A glutamine projects from a short helix on the target, a peptidase inhibitor I78 family protein from Pseudooceanicola. Its amide can both donate and accept hydrogen bonds, and it shares the binding site with strands and loops. The binder is a 123-residue nanobody. All structures and outcomes here are a model's predictions, unverified by experiment.

Target sequence: MKMTLGGALALMALAGCETTTTTVSQPADCGAAAMQVYLGQTFTQSMIPPGAEPVRVGGPTTAMTADFNPNRLTVLLDGEGKLEEAKCQ

Starting nanobody: QVQLVESGGGLAKPGGSLRLSCVATGTIFGINSMGWYRQAPGKDRELVAEITSDGSTKYADSVKGRFTISRDDAKNAVYLQMSDLKSEDTAVYYCNILLRRRRGGGTEFELYWGQGTRVTVSS

Residues are numbered sequentially along each chain, without an antibody numbering scheme. At the start, binder S33, E50 and N96 hydrogen-bond to that glutamine, target Q45, while CDR3 pairs its backbone with target V55 and V57. Each candidate carries substitutions in the binder and is compared with the working design, the best so far.

## Candidate 1: N32F

N32, in CDR1, has no steady contact with the target. With N32F, predicted affinity falls sharply. The model cannot place the binder reliably, so there are no new contacts to explain the loss.

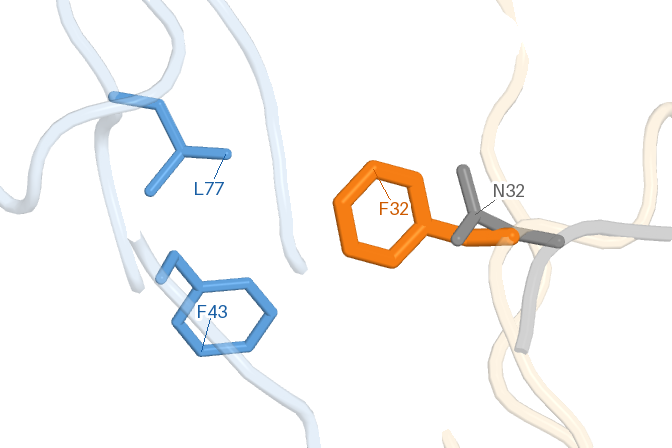
N32F overlaid on the earlier pose near target F43 and L77, with the old side chain gray, the new one orange and target residues blue. Only one of the repeated predictions is pictured each time, with dashes for its possible hydrogen bonds; some don't hold up in repeat predictions, and the text doesn't count them.

## Candidate 2: L98V

L98, in CDR3, rests against target V57. The L98V variant's modelled binding greatly underperforms the working design, and no dependable pose emerges. Valine is shorter and branches beside the backbone, so it may fail to reach the hydrophobic strand.

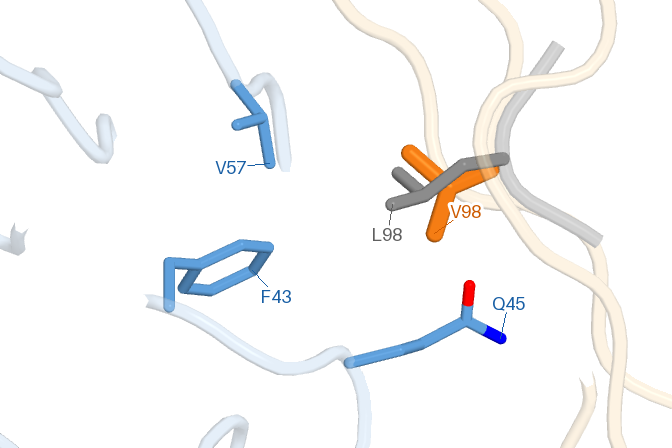
L98V overlaid on the earlier pose, with target F43, Q45 and V57.

## Candidate 3: I97A

I97, also in CDR3, only grazes target Q45. In the presence of I97A, predicted binding appears diminished, and the pose is uncertain. So faint a contact hardly explains this; isoleucine may instead support the base of the loop.

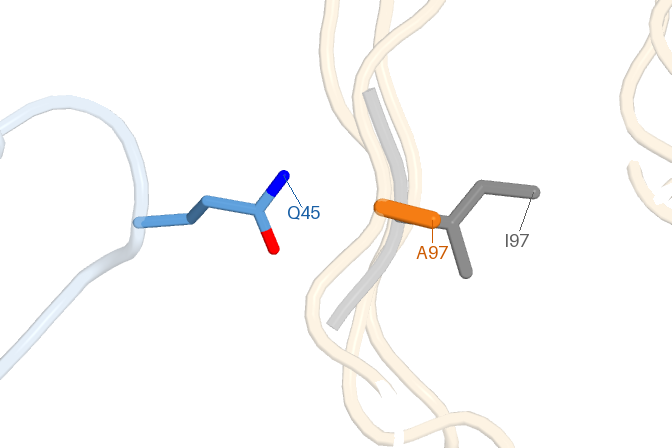
I97A overlaid on the earlier pose, with target Q45.

## Candidate 4: L111V

L111, in CDR3, nestles against target Q45, I48 and V55, and shares a backbone hydrogen bond with V55. There is reason to expect that L111V makes binding much weaker. No clear pose is found, perhaps because valine leaves this hydrophobic space underfilled.

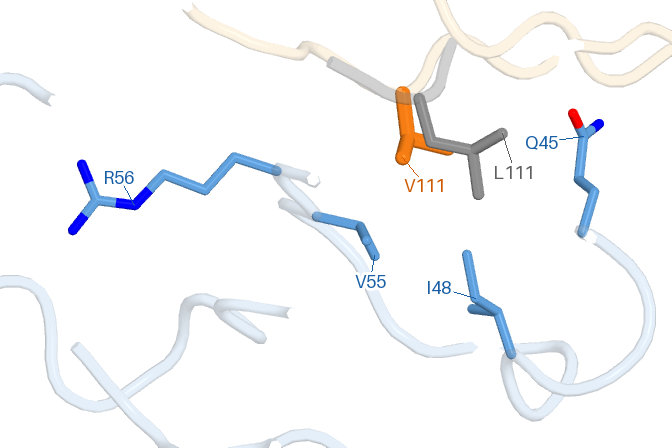
L111V overlaid on the earlier pose, with target Q45, I48, V55 and R56.

## Candidate 5: L111P

Proline now replaces the same leucine, whose backbone pairs with target V55. L111P is predicted to be highly detrimental to binding, and the binder finds no settled position. Proline lacks both leucine's reach and a backbone NH, so packing and strand pairing could suffer together.

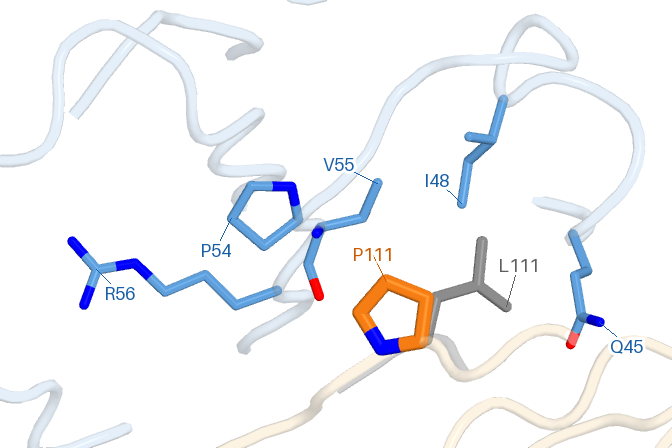
L111P overlaid on the earlier pose, with target Q45, I48, P54, V55 and R56.

## Candidate 6: L111I

L111I puts an isomer of leucine against target Q45, I48 and V55. Predicted affinity drops steeply, again without a trustworthy pose. Since size and hydrophobicity barely change, the position seems to depend on leucine's shape, with its branch farther from the backbone.

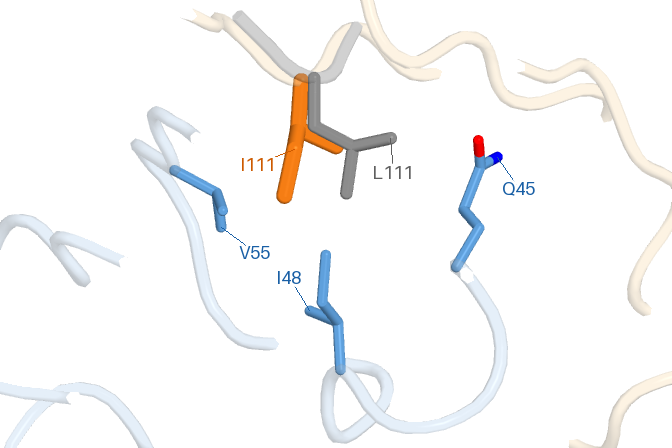
L111I overlaid on the earlier pose, with target Q45, I48 and V55.

## Candidate 7: L111S

L111S offers a small polar side chain where leucine meets target Q45, I48 and V55. Its modelled binding underperforms the working design. The binder adopts a different pose, with S111 hydrogen-bonded to target Q45, which apparently cannot make up for the lost packing and backbone pairing.

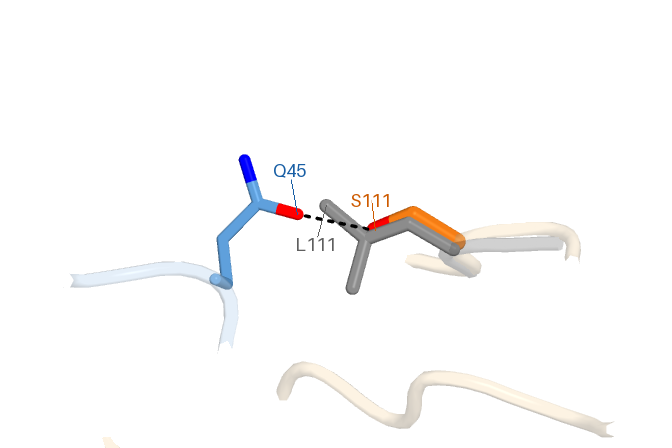
L111S beside target Q45, with the old binder overlaid on the new pose.

## Candidate 8: T107G

T107, in CDR3, hydrogen-bonds to target T62 and the backbone of target G59. With T107G, predicted binding appears enhanced. G107 merely brushes T62, and binder E108 also stops packing against that residue. Lost contacts do not explain a gain, but glycine may let the loop bend more comfortably. This candidate becomes the working design.

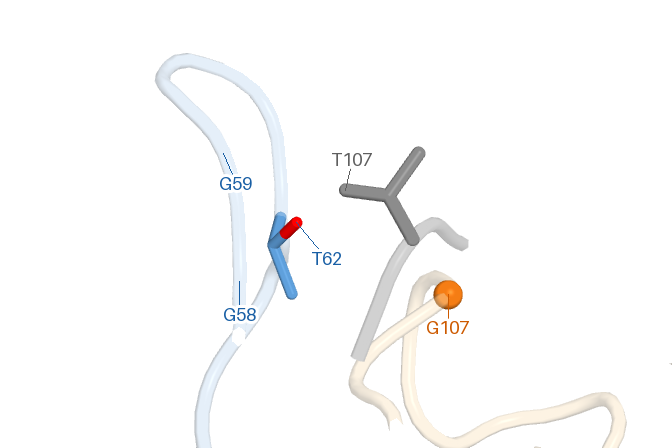
T107G with target G58, G59 and T62.

## Candidate 9: E50D and L111Y

E50, in CDR2, lies against target Q45 and hydrogen-bonds to its backbone and to target S46; L111 contacts target Q45, I48 and V55. Together, E50D and L111Y are expected to make binding far weaker. The pose is unresolved. Aspartate may be too short or tyrosine too bulky, but their effects cannot be separated.

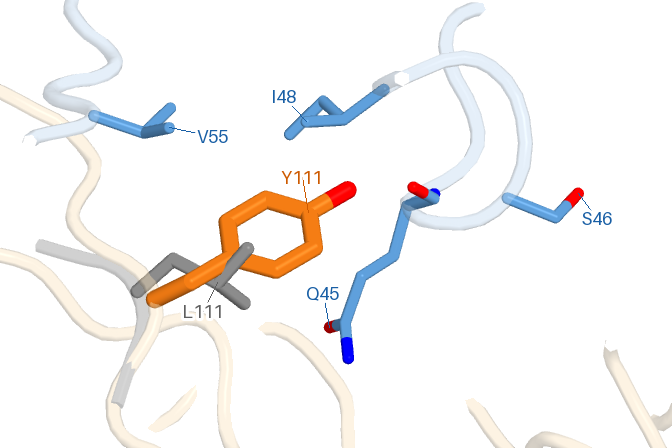
L111Y overlaid on the earlier pose, with target Q45, S46, I48 and V55.

## Candidate 10: E110M

E110, in CDR3, lightly touches target V55 and R56. E110M is predicted to be about neutral for binding. Methionine packs against both residues, a gain perhaps offset by removing a negative charge near arginine. The working design keeps E110.

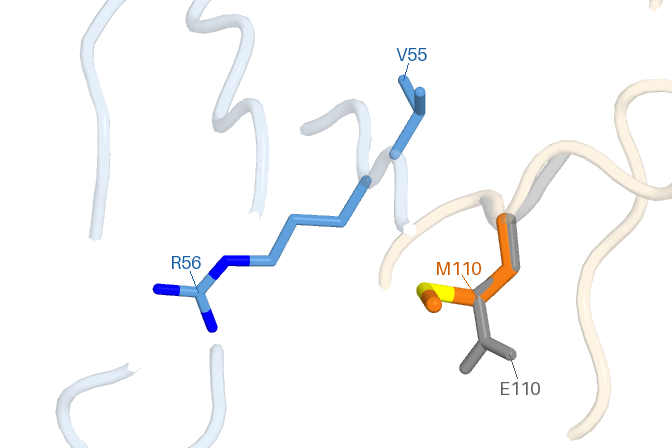
E110M with target V55 and R56.

## Candidate 11: F109Y

F109, in CDR3, forms a backbone hydrogen bond with target V57. With F109Y, predicted affinity holds steady. That bond persists, and binder R102 gains one to the backbone of target A63. An added hydroxyl probably matters little to a contact made through the main chain. F109 stays.

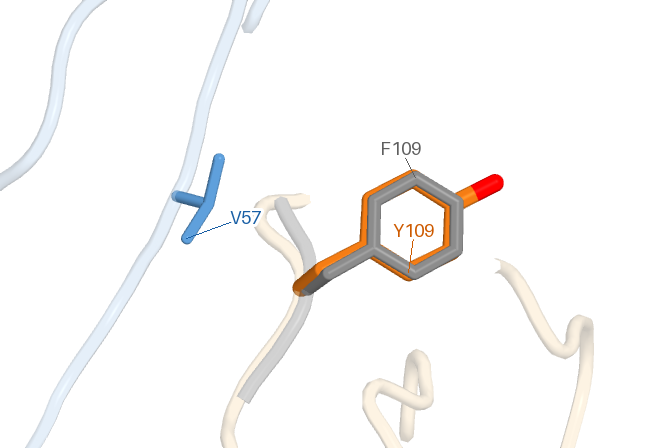
F109Y with target V57.

## Candidate 12: E50K

E50K reverses the charge that faces target Q45 and S46. The variant's computed binding falls far short of the working design, with no reliable pose. Lysine cannot accept hydrogen bonds as glutamate does, and it may be repelled by binder K58, which also contacts S46.

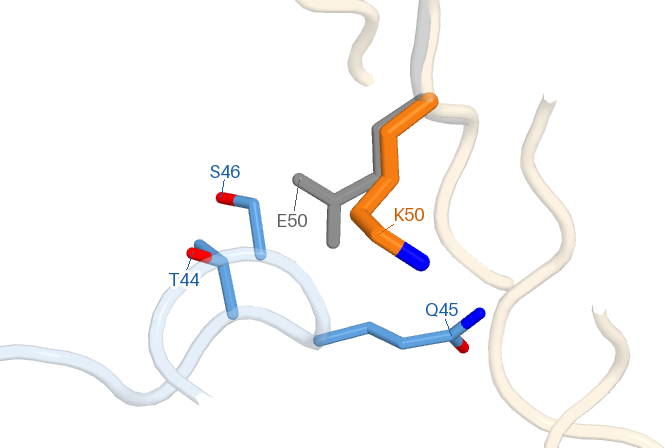
E50K overlaid on the earlier pose, with target T44, Q45 and S46.

## Candidate 13: L98M

L98M places a flexible, unbranched chain where leucine meets target V57. Predicted binding appears diminished. M98 packs against target V57 and Q45, but binder S33 loses its hydrogen bond to Q45. Methionine may crowd the glutamine; with valine also unfavorable, leucine seems the best fit of the three.

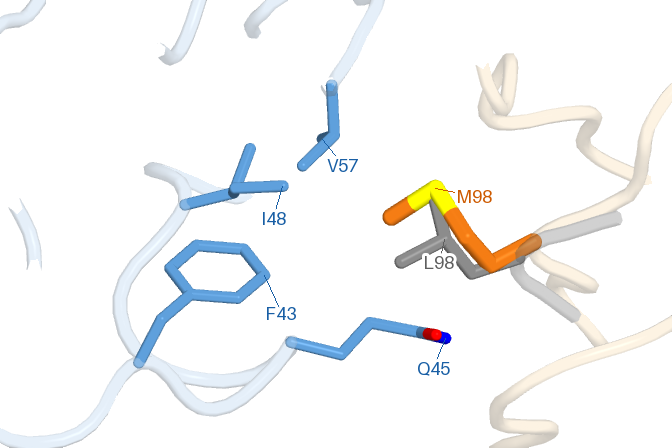
L98M with target F43, Q45, I48 and V57.

## Candidate 14: E50Q

E50Q exchanges the carboxylate bonded to target Q45 and S46 for an amide. The expectation is much weaker binding. Q50 hydrogen-bonds to the backbone of both residues, but loses the packing on Q45 and the bond to the S46 side chain. Alongside the aspartate and lysine variants, this suggests a need for both glutamate's charge and its length.

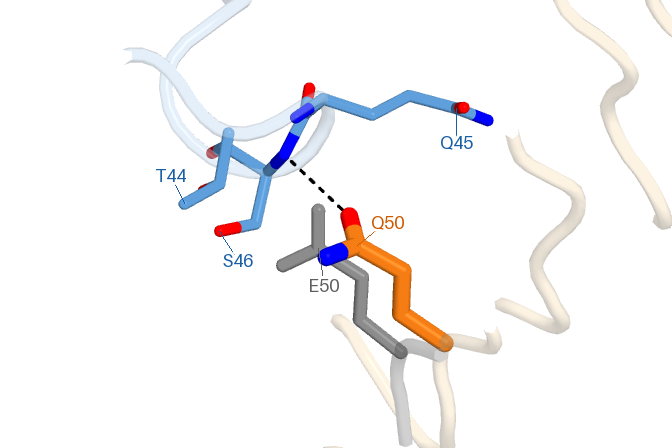
E50Q with target T44, Q45 and S46.

## Candidate 15: N32F and G106S

N32 has no lasting target contact, and G106, in CDR3, skims target T61, T62 and A63. Combined, N32F and G106S are predicted to benefit binding. F32 packs against hydrophobic target F43 and L77, and S106 forms a backbone hydrogen bond with target A63. Binder E50 also gains packing on target S46 and a bond to its backbone.

N32F alone was strongly unfavorable in the starting design, so its effect may depend on S106, G107 or both. G106S is not tested alone, and neither substitution can take sole credit. Both enter the working design.

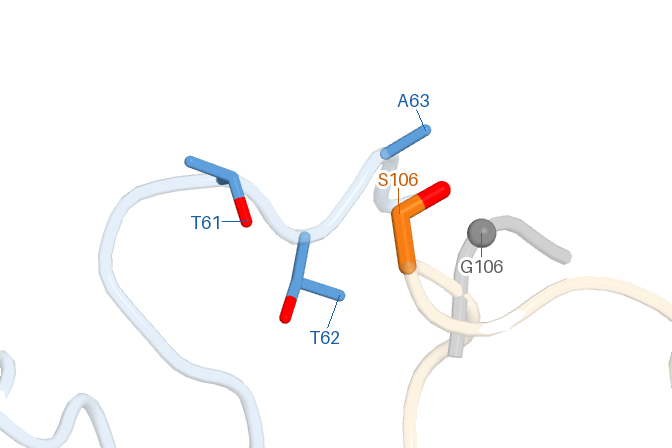
G106S with target T61, T62 and A63.

## Candidate 16: M34N and G107L

M34, in CDR1, grazes target Q45, and G107 grazes target T62. With M34N and G107L, predicted affinity falls sharply. The pose shifts: N34 still barely meets Q45, while L107 lands on target G79 and E80. Binder D44 and R45 pick up target G51, and F109 packs on target V57, but binder F32 leaves target L77, and binder Y37 and R45 leave target P50. Asparagine could disturb the nanobody core, or leucine could restrict the loop; either or both may be responsible.

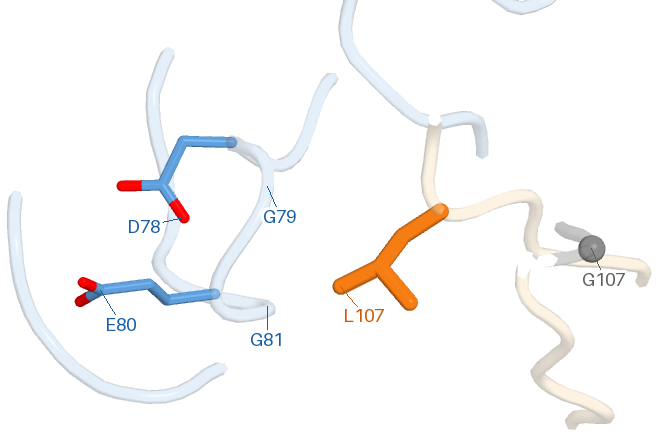
G107L with target D78, G79, E80 and G81, the old binder overlaid on the new pose.

## Candidate 17: N96W

N96, at the base of CDR3, hydrogen-bonds to target Q45 through both backbone and side chain. The N96W variant's modelled binding badly underperforms the working design, and its placement is uncertain. A bulky indole probably cannot fit where the small amide meets the glutamine.

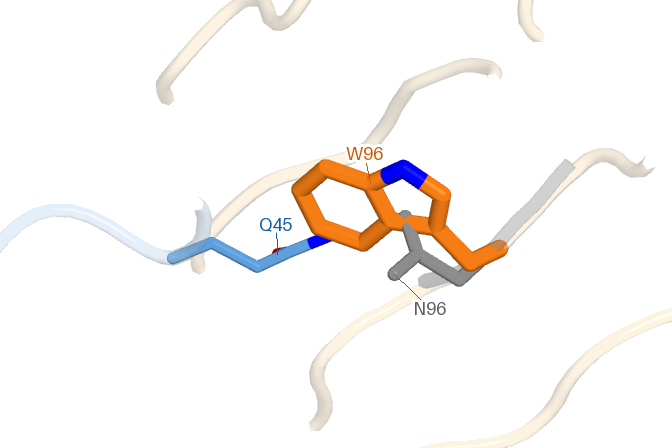
N96W overlaid on the earlier pose, with target Q45.

## Candidate 18: E108Q and F109I

E108 now packs against target R56 and M64 and forms a salt bridge with R56, while F109 pairs with target V57. With E108Q and F109I, predicted binding appears greatly diminished. In a shifted pose, Q108 only brushes target T62 and I109 lies against target G79. Binder F32 loses target F43 and L77, and binder E50 loses its bond to the target Q45 backbone. Removing the charge with nothing in return, or altering the strand pairing, could contribute, but neither substitution is isolated.

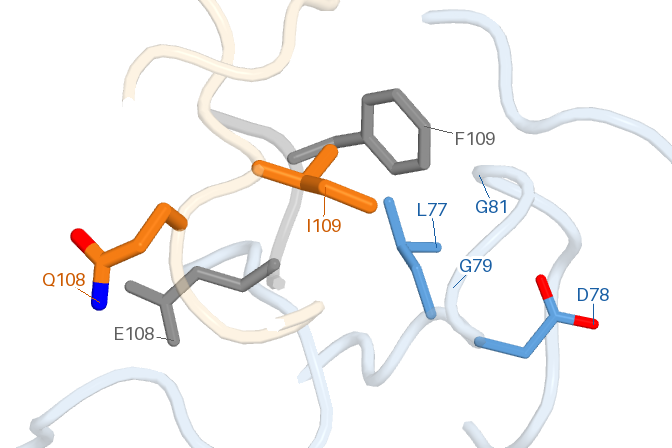
E108Q and F109I with target L77, D78, G79 and G81, the old binder overlaid on the new pose.

## Candidate 19: E108F

E108F puts an aromatic ring in place of the glutamate that contacts target R56 and M64. There is reason to expect stronger binding. F108 packs against target R56, V57, G58, T62, M64 and T74. Covering this patch between strands and loop apparently outweighs the lost salt bridge, and the substitution is kept.

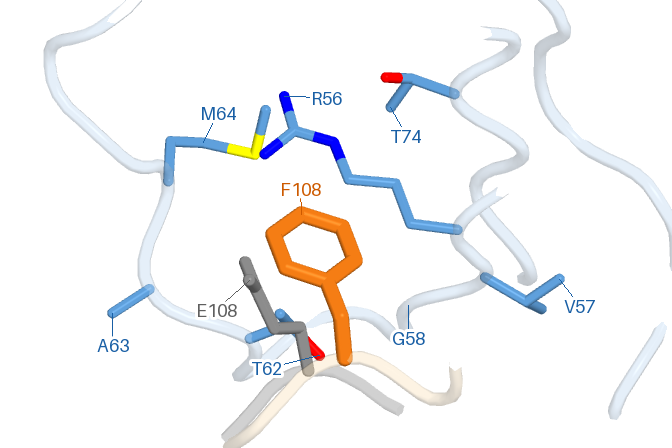
E108F with target R56, V57, G58, T62, A63, M64 and T74.

Candidate 19 is the best design overall, carrying N32F, G106S, T107G and E108F. It is predicted to bind far better than the starting nanobody, and the model is confident of its interface.

Final sequence: QVQLVESGGGLAKPGGSLRLSCVATGTIFGIFSMGWYRQAPGKDRELVAEITSDGSTKYADSVKGRFTISRDDAKNAVYLQMSDLKSEDTAVYYCNILLRRRRGGSGFFELYWGQGTRVTVSS

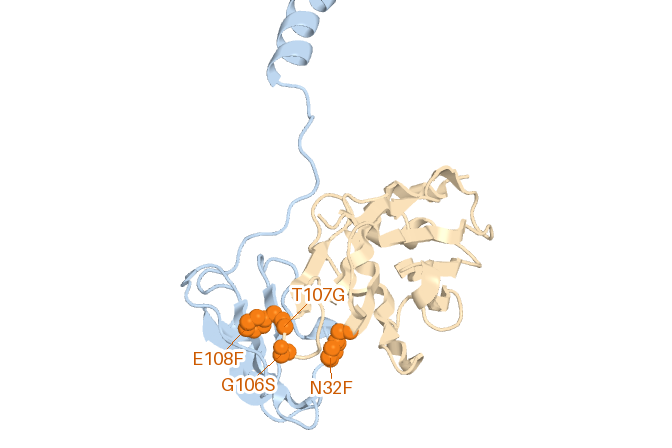
The final complex, with the target pale blue, the binder pale orange and side chains that differ from the start as orange spheres.

The predictions favor a binder that meets target Q45 and S46 with closely fitted polar groups: serine at 33, glutamate at 50 and asparagine at 96, with K58 also bonding to S46. They favor leucine at 98, against target F43 and V57, and at 111, against target Q45, I48 and V55. The backbones of binder 109 and 111 pair with the target strand, while framework R45 and W113 cover target P50.

Aromatic side chains suit two further patches. Phenylalanine at 108 spreads between target R56 and M64, and phenylalanine at 32 reaches target F43 and L77, though it is favored only in the company of S106 and G107. Positions 109 and 110 tolerate tyrosine and methionine, respectively, without predicted gain.

The predictions argue against removing the charge at 50, adding bulk at 96, trimming I97 or replacing either leucine, even with a close chemical relative.